Design review of a minibinder against a Bacillaceae response regulator

The binder covers a surface near the C-terminal end of its target, a response regulator from Bacillaceae. This surface is built from helices and their adjoining loops, and it mixes exposed leucine and isoleucine side chains with many acidic ones. All structures and binding effects described here are computed, and none has been measured.

Target sequence: MIKAILVDDEILALDYLTNLLRAFPIIHIINTYTDKTSILEDILSQTVDVVFLDIEMADGNGLDFAETIYSLSPSIQIVFVTAYAEYAIKAFEINSIDYLLKPVMPNRLAKTIQRLSDKINDNKVDRKLENQSLYIQCFYEFQVLKDGELLHFKTAKVKELFAYFVTFMNTYIPRDRIIDSLWPNYDSKKAKVNLHTTLSYLRKFLSAIGCTNCIKFSNQSYILSMDSIHCDLTIINEAVLNIEKVDQSNILHIEEVLKLYSGSYMEWNRYEWANEVAQKIENDIIILLEKVIDYYSDNDPYRALHYLHIQRRLSPYLDRNIEQSMQLLIQKGNHVEAMKIYNDYEQLLSEDLGIGPGERLARLYQSLLIG

Starting binder sequence: DRRRRLRFIREAARLARQFNRAYRRKLSRGSNHGSYETLRRYRKSFQKLIQAALNGPDDDDVISALRKALRKLLE

Computed backbone of the complex, before any changes:
Amino acid sequence: MIKAILVDDEILALDYLTNLLRAFPIIHIINTYTDKTSILEDILSQTVDVVFLDIEMADGNGLDFAETIYSLSPSIQIVFVTAYAEYAIKAFEINSIDYLLKPVMPNRLAKTIQRLSDKINDNKVDRKLENQSLYIQCFYEFQVLKDGELLHFKTAKVKELFAYFVTFMNTYIPRDRIIDSLWPNYDSKKAKVNLHTTLSYLRKFLSAIGCTNCIKFSNQSYILSMDSIHCDLTIINEAVLNIEKVDQSNILHIEEVLKLYSGSYMEWNRYEWANEVAQKIENDIIILLEKVIDYYSDNDPYRALHYLHIQRRLSPYLDRNIEQSMQLLIQKGNHVEAMKIYNDYEQLLSEDLGIGPGERLARLYQSLLIG
Amino acid sequence: DRRRRLRFIREAARLARQFNRAYRRKLSRGSNHGSYETLRRYRKSFQKLIQAALNGPDDDDVISALRKALRKLLE
Repeated sequence: MIKAILVDDEILALDYLTNLLRAFPIIHIINTYTDKTSILEDILSQTVDVVFLDIEMADGNGLDFAETIYSLSPSIQIVFVTAYAEYAIKAFEINSIDYLLKPVMPNRLAKTIQRLSDKINDNKVDRKLENQSLYIQCFYEFQVLKDGELLHFKTAKVKELFAYFVTFMNTYIPRDRIIDSLWPNYDSKKAKVNLHTTLSYLRKFLSAIGCTNCIKFSNQSYILSMDSIHCDLTIINEAVLNIEKVDQSNILHIEEVLKLYSGSYMEWNRYEWANEVAQKIENDIIILLEKVIDYYSDNDPYRALHYLHIQRRLSPYLDRNIEQSMQLLIQKGNHVEAMKIYNDYEQLLSEDLGIGPGERLARLYQSLLIG
Repeated sequence: DRRRRLRFIREAARLARQFNRAYRRKLSRGSNHGSYETLRRYRKSFQKLIQAALNGPDDDDVISALRKALRKLLE
């Protein structure tokens, strides 16, 4: 049973969606609302699984309200219902589970209900396992959490040494390589003393979290081995390694994996030794995005456009990305937006690189001017 | 192969951004003793190399040529 709230400032729109949802017995409508005033109180007072939310409301922007709901209860799923296709990219930026164009068609709504059912089942399992053990976050900022609480390191260098070991977990790392990476401007004798001191504190930290003897030394090299570790790096690497083809059976998992890429690898920490690793992982993500884009191009063009936008932020000089975006928009009859994407790209290339788009892309643009 | 293409594009774009910024700085100040005809020739040559890098095969000789062109502009 999926507990739903419907929000739209037009009563007729609420009646229409209510009638459509009768075809789906798994959905239980708790309340319908024409304004925002009472919704947050109801969300806090009872269990809500999904909010069907109109973007264009008289008393404000539905996208901003969705952010407020997410802040209060991240487990509540958002489905946007709108007359305007241009909000689709922004809707997925807020992590909404789906985006429905008015008038809502029963076949399209059925896909939304299936995504909701699959997502809620996954969340119930994950909720029971979350915050039971150690979690290591490597993307954007390196952090270690135990039972949901942020752990603190004795010094910044202890934190950096652990980040280094996590990055190369289950691999023997030559001592001199650790020294050169973490203390690049120190004489060898002082750097060895610093490593010894830092390692002593790190071993104490690891022992306090239940990982005694995790760091071993052999043949002038160190290795970190940890059992049953929950780490965003490991999850992303496994997905990149094991996923050859994107299909209906794995697409939701892949989308959850992509959400773990919240920023570049250890971006906030600014560890110089991490730059090469960060670039490698970013390339892996760009390639994974290509596979997701290809899957959605035939199945859900607005989702394909969403992932094309994410890919563009990571690698903004790809003619193919712009071509794919334009082709999907043309297919949907949105020539104005297709031309805007090309013009913005042309300006970016000129300002940043001093060049224009390739000939294939320029020909695609010219074909729009004639039509 | 696809990973190699992405690394190649990233390096070419990095060099192009550095060149473009240096070119604009030199054009606005006139600090280079050479004529701005020399600057325009450097820019045109560099633009051909960048177009080749982004639209052509992954050729390390093109990256090397881009690096040389950037160094020559900065001298």

The binder is a 75-residue protein with three helices. In the starting model, helix 1 runs from the target helix spanning Q279 to E290, past Y317 and L318, to the helix end at E351 to L353. Helix 2 meets the target loop that follows, at G354 and I355. Throughout, residues numbered up to 75 belong to the binder and higher numbers belong to the target. Each mutant is compared with the parent sequence, meaning the best design up to that point.

1. A16L enlarges an alanine in helix 1 that rests against target L353. The mutant is predicted to bind far more weakly, and the parent sequence stands. No reliable bound arrangement emerges, so the leucine has no contacts to interpret. Pairing two leucines is chemically reasonable, but an alanine that already reaches its partner probably sits where the chains are close, with little room for a longer side chain.

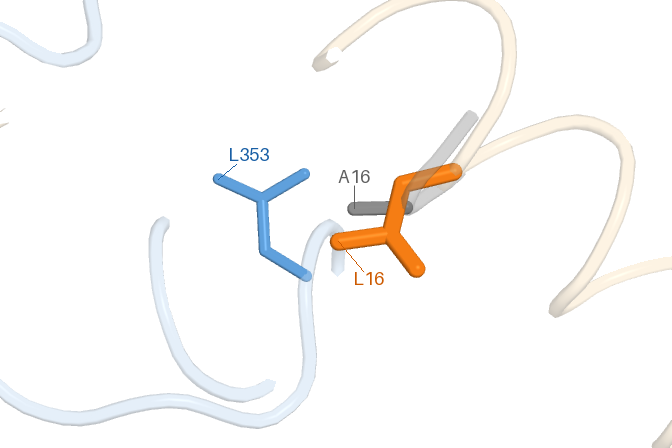
A16L beside target L353, with the old side chain in gray, the new one in orange and the target in blue. Dashes in these pictures mark polar contacts in a single prediction; the text counts only contacts that most of the models share.

2. R10N shortens a helix 1 arginine that lies against target Q279, forms a salt bridge with E282 and hydrogen-bonds to N283. Predicted binding is worse, and the mutation is dropped. Asparagine keeps the bond to N283 but loses Q279 and E282. New contacts elsewhere, from binder N20, Q47 and Q51, do not compensate. The position seems to benefit from the reach and positive charge that let arginine pair with E282.

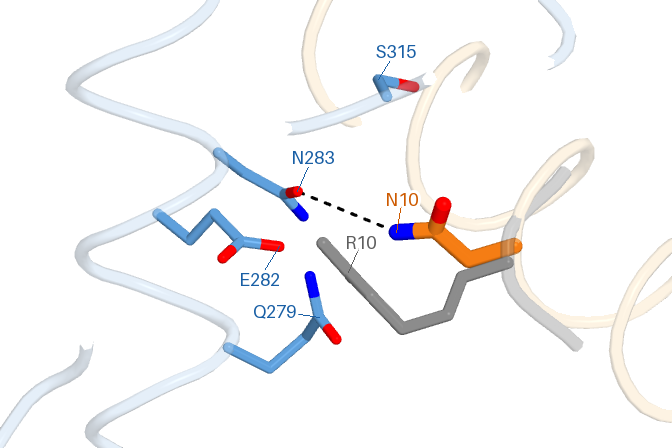
R10N with target Q279, E282, N283 and S315.

3. L6D, A13L and R24F change helix 1 together. In the parent sequence, L6 nestles against target N283, I286 and I287, A13 touches Y317, and R24 lies along E351 and hydrogen-bonds to its backbone. The combination is predicted to bind much worse and is discarded. The model cannot place this binder with confidence. Aspartate may bury a charge against the isoleucines, leucine may crowd Y317, and a phenylalanine side chain cannot donate a hydrogen bond, but these effects cannot be separated here.

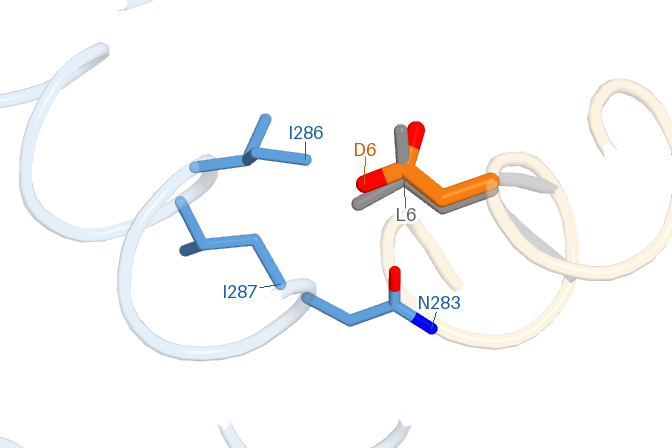
L6D, with the mutant laid onto the pose of the parent sequence, near target N283, I286 and I287.

4. A16N puts a polar amide in place of the helix 1 methyl group that meets target L353. This mutant is predicted to bind far more weakly, so A16 stays. Its position on the target is uncertain. Since a hydrophobic and a polar replacement both fare badly, size is the likeliest shared problem. Asparagine also favors a helix less than alanine does.

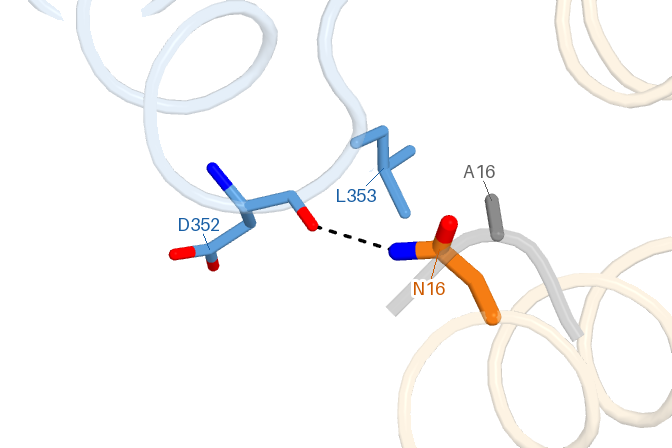
A16N with target D352 and L353.

5. Q47I replaces a helix 2 glutamine that hydrogen-bonds to the backbone of target G354. The prediction is for much worse binding, and the glutamine is retained. Isoleucine settles against I355, but the hydrogen bond is gone. Glycine leaves its backbone accessible, and a directional bond there probably helps hold helix 2 on the loop in a way that hydrophobic contact alone does not.

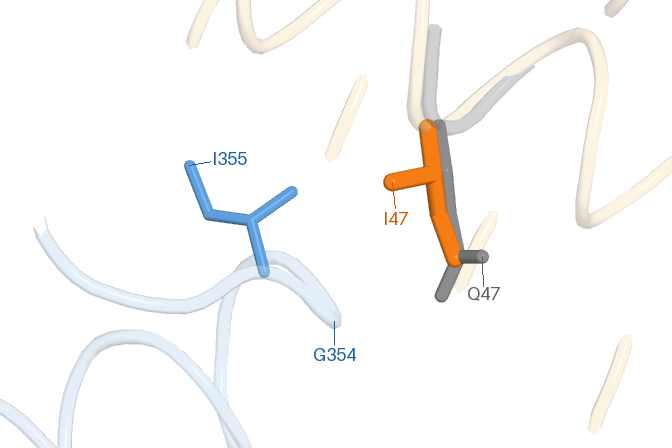
Q47I with target G354 and I355.

6. Q51W puts a large aromatic ring on helix 2, where glutamine only grazes the target loop from I355 to G358. The mutant is predicted to bind more weakly and is set aside. Tryptophan leans on G358, while binder Q47 and L54 gain contact with G354 and I355, respectively. Binder N20 also moves its hydrogen bond from the backbone of E351 to that of D352. Accommodating the ring may shift the binder unfavorably, though the contacts alone do not explain the loss.

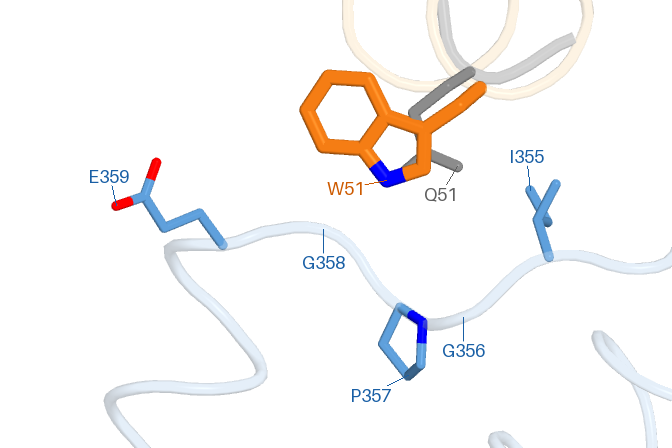
Q51W with target I355, G356, P357, G358 and E359.

7. R17Q removes the charge from a helix 1 residue that hydrogen-bonds to target Y317 and rests against D352. With glutamine here the design is predicted to bind worse, leaving the parent sequence unchanged. The bond to Y317 survives, while the contact with D352 disappears. As at position 10, a neutral amide preserves a hydrogen bond but probably gives up useful attraction to an acidic neighborhood.

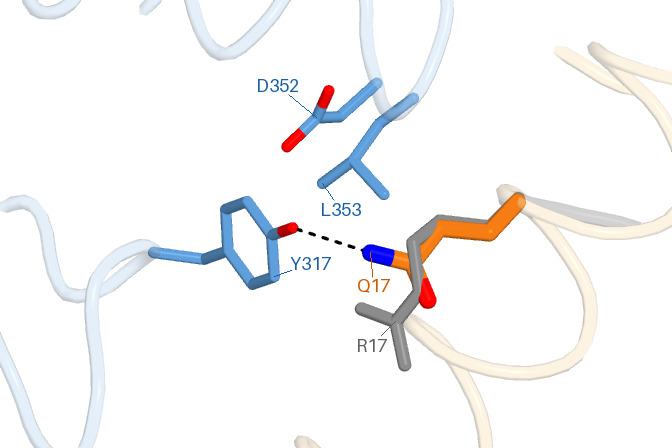
R17Q with target Y317, D352 and L353.

8. L6Q, R7L and R24Y are combined on helix 1. Beforehand, L6 covers target N283, I286 and I287, R7 only brushes N283, and R24 lies against E351 and bonds to its backbone. Predicted binding is far weaker, and none of the mutations is kept. No dependable model of the complex results. Like mutant 3, this one makes position 6 polar and position 24 aromatic. That suggests L6, R24 or both matter, although neither mutant isolates the cause.

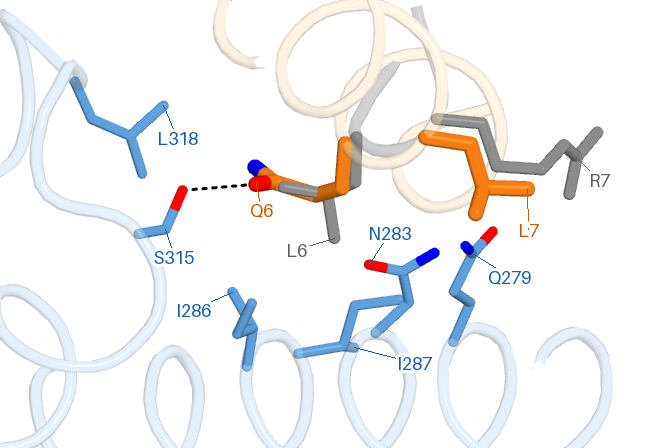
L6Q and R7L with target residues including N283, I286, I287 and L318.

9. N20D turns an amide into an acid of nearly the same shape, at a helix 1 position that hydrogen-bonds to the backbone of target E351. The mutant is predicted to bind far worse, and N20 remains. The binder is no longer placed reliably, so the explanation rests on chemistry. Asparagine can donate a hydrogen bond to a backbone carbonyl, whereas charged aspartate cannot and is probably also repelled by E351 and D352.

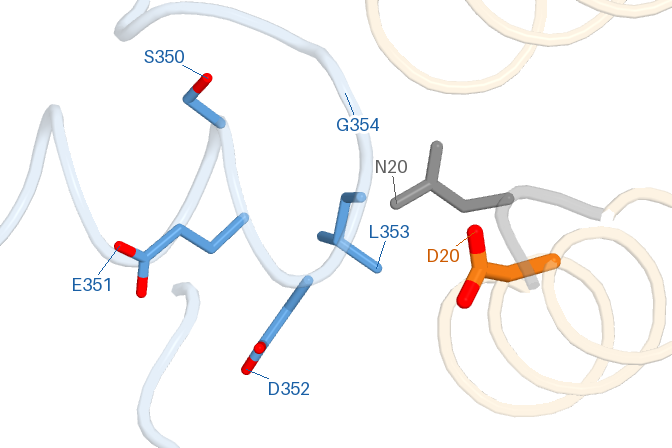
N20D with target S350, E351, D352, L353 and G354.

10. I50L and Q51D on helix 2 come with K68E on helix 3. In the parent sequence, I50 sits against target I355, Q51 skims I355 to G358, and K68 has no lasting contact with the target. Together they give a design predicted to bind much more weakly, which is not carried forward. L50 still meets I355, while neither D51 nor E68 engages the target steadily. Such modest contact changes do not explain so large a loss. Making the binder less positive may weaken its attraction to this acidic surface, but the altered shape at position 50 could also contribute.

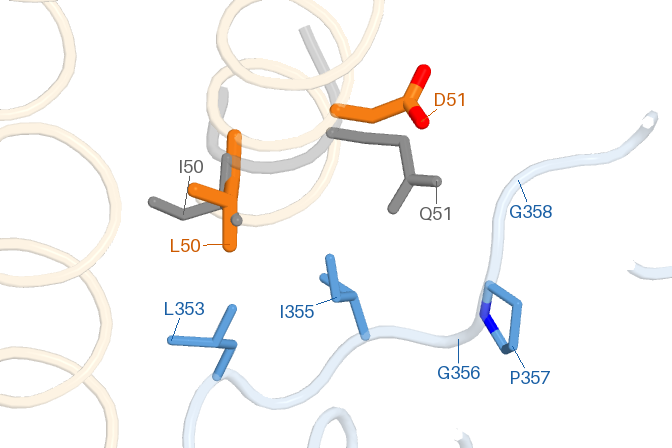
I50L and Q51D with target L353, I355, G356, P357 and G358.

11. R3Q replaces an arginine near the start of helix 1 that forms a salt bridge with target D284 and lies against I287. The mutant is predicted to bind more tightly and becomes the parent sequence. Glutamine hydrogen-bonds to N283, D284 and the backbone of K280. Its shorter side chain can both donate and accept hydrogen bonds, which seems to suit this polar cluster. The contrast with positions 10 and 17 suggests that local fit can outweigh the loss of a positive charge.

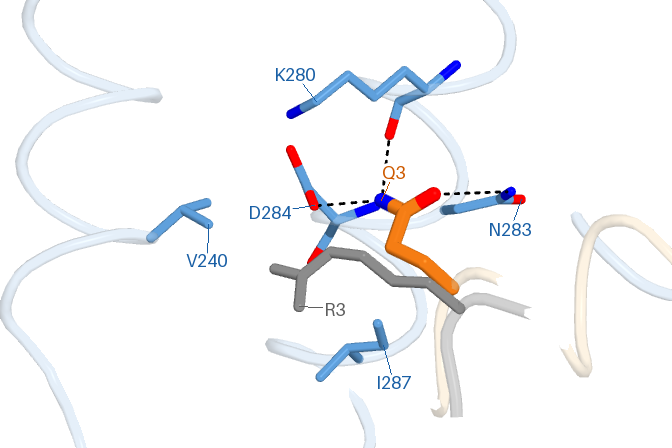
R3Q with target V240, K280, N283, D284 and I287.

12. Q51R on helix 2 is combined with D58A in the following loop and V62L on helix 3. In the current parent sequence, Q51 touches target I355 and hydrogen-bonds to the backbone of G356, while D58 and V62 make no persistent target contact. This design is predicted to bind better, and all three mutations are carried forward. R51 makes only glancing contact with I355 and G356, and A58 and L62 still have no steady partner, so direct contacts do not account for the gain. A more positive net charge or a better-packed binder could be responsible, and no single mutation can be credited.

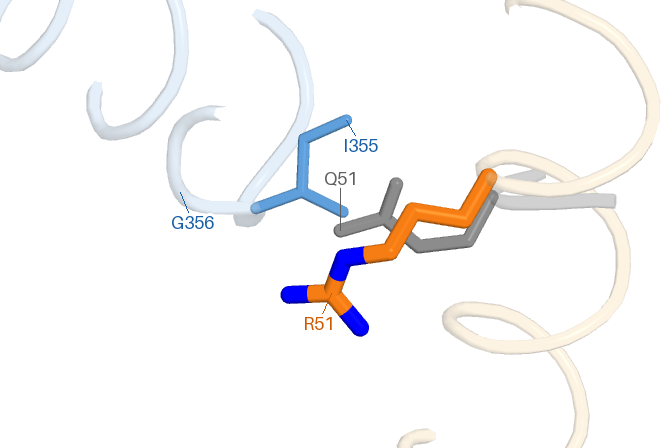
Q51R with target I355 and G356.

13. N55D introduces a negative charge on helix 2, where asparagine only just reaches target D319. The mutant is predicted to bind more tightly and takes over as the parent sequence. D55 lies close to the like-charged D319, which should be unfavorable in itself. However, binder R51 now forms a salt bridge with D319 and rests on G358. Being about one helical turn from R51, the aspartate may help orient that arginine, in which case its benefit is indirect.

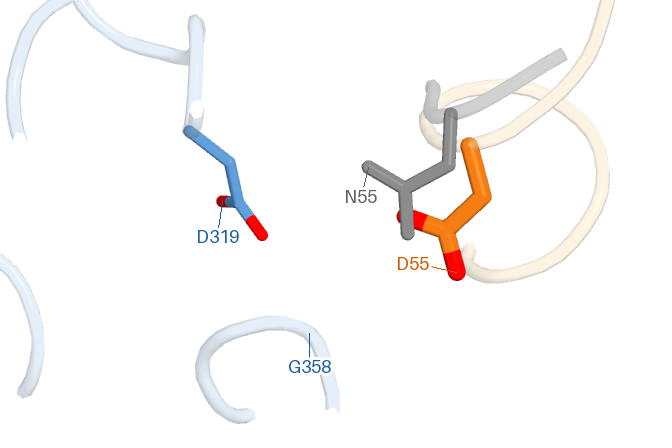
N55D with target D319 and G358.

14. Y42Q exchanges an aromatic ring for an amide at a helix 2 position with no sustained target contact. The design is predicted to bind about as well as the parent sequence, which is retained. Q42 also finds no steady partner, although binder Q3 gains some packing against N283. Position 42 appears to contribute little to the interface with either side chain.

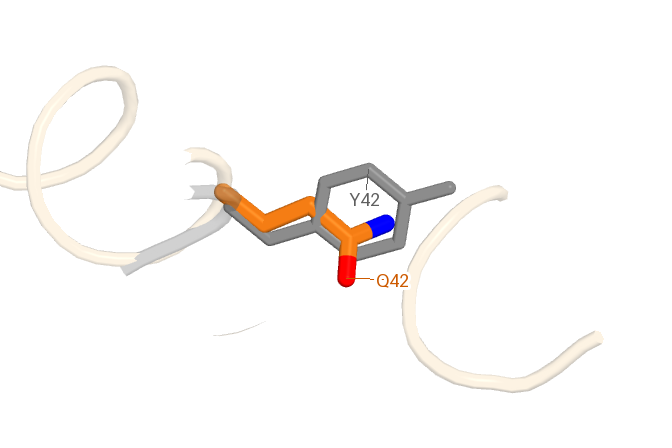
Y42Q, with no target residue close enough to be drawn.

15. R24K swaps one basic side chain for another on helix 1, where arginine hydrogen-bonds to the backbone of target E351. Predicted binding is essentially unchanged, and R24 is kept. Lysine makes the same backbone bond, which suggests that a long, positively charged donor is sufficient. The aromatic residues in mutants 3 and 8 lack that character, though both came with other mutations.

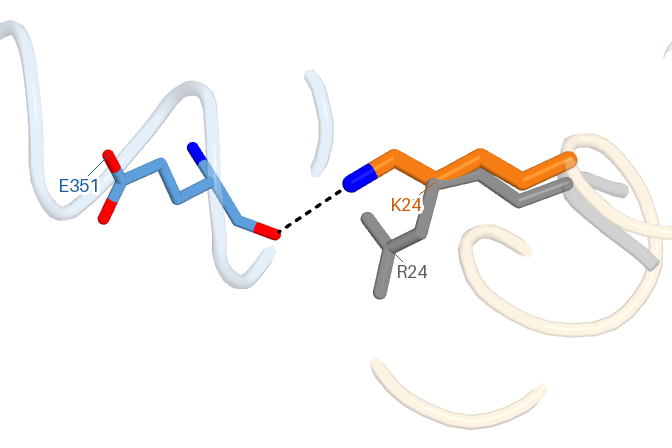
R24K with target E351.

The best design overall is mutant 13, which carries R3Q, Q51R, N55D, D58A and V62L. It is predicted to bind far better than the starting design, and its interface is modelled with confidence.

Final binder sequence: DRQRRLRFIREAARLARQFNRAYRRKLSRGSNHGSYETLRRYRKSFQKLIRAALDGPADDDLISALRKALRKLLE

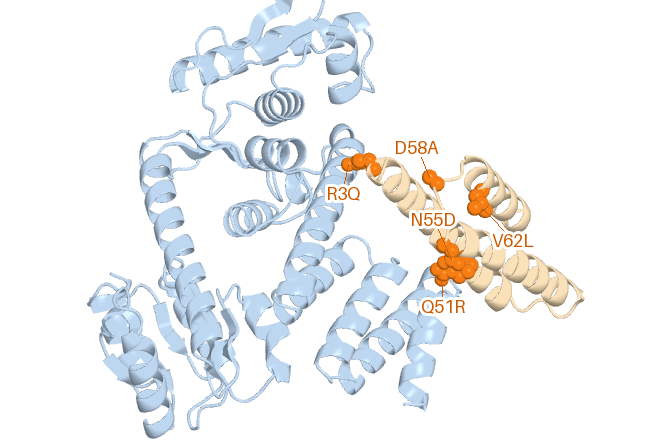
The whole final complex, with the target in pale blue, the binder in pale orange and the side chains that differ from the start as orange spheres.

For this target, the predictions favor a close-fitting nonpolar face bordered by basic residues and hydrogen-bond donors. In the final model, that face sets binder L6 against target I286 and I287, I9 against L318, A13 against Y317, A16 against L353 and I50 against I355. The clearest preference is for a small side chain at position 16. L6, A13 and I50 change only in combinations and I9 is never varied, so their roles are less certain.

Among the polar positions, the predictions favor arginine at 10 and 17, arginine or lysine at 24, and neutral amides at 3, 20 and 47, each of which bonds to the target backbone. R51 reaches target D319 when accompanied by D55, so those two are best considered as a pair. R2 forms a salt bridge with target E290, though its importance is untested. The predictions argue against enlarging position 16, placing an acid at 20, trading the hydrogen bond at 47 for hydrophobic contact, or putting tryptophan at 51. Positive charge seems broadly helpful, but R3Q and N55D indicate that each charge should be judged by its local partners.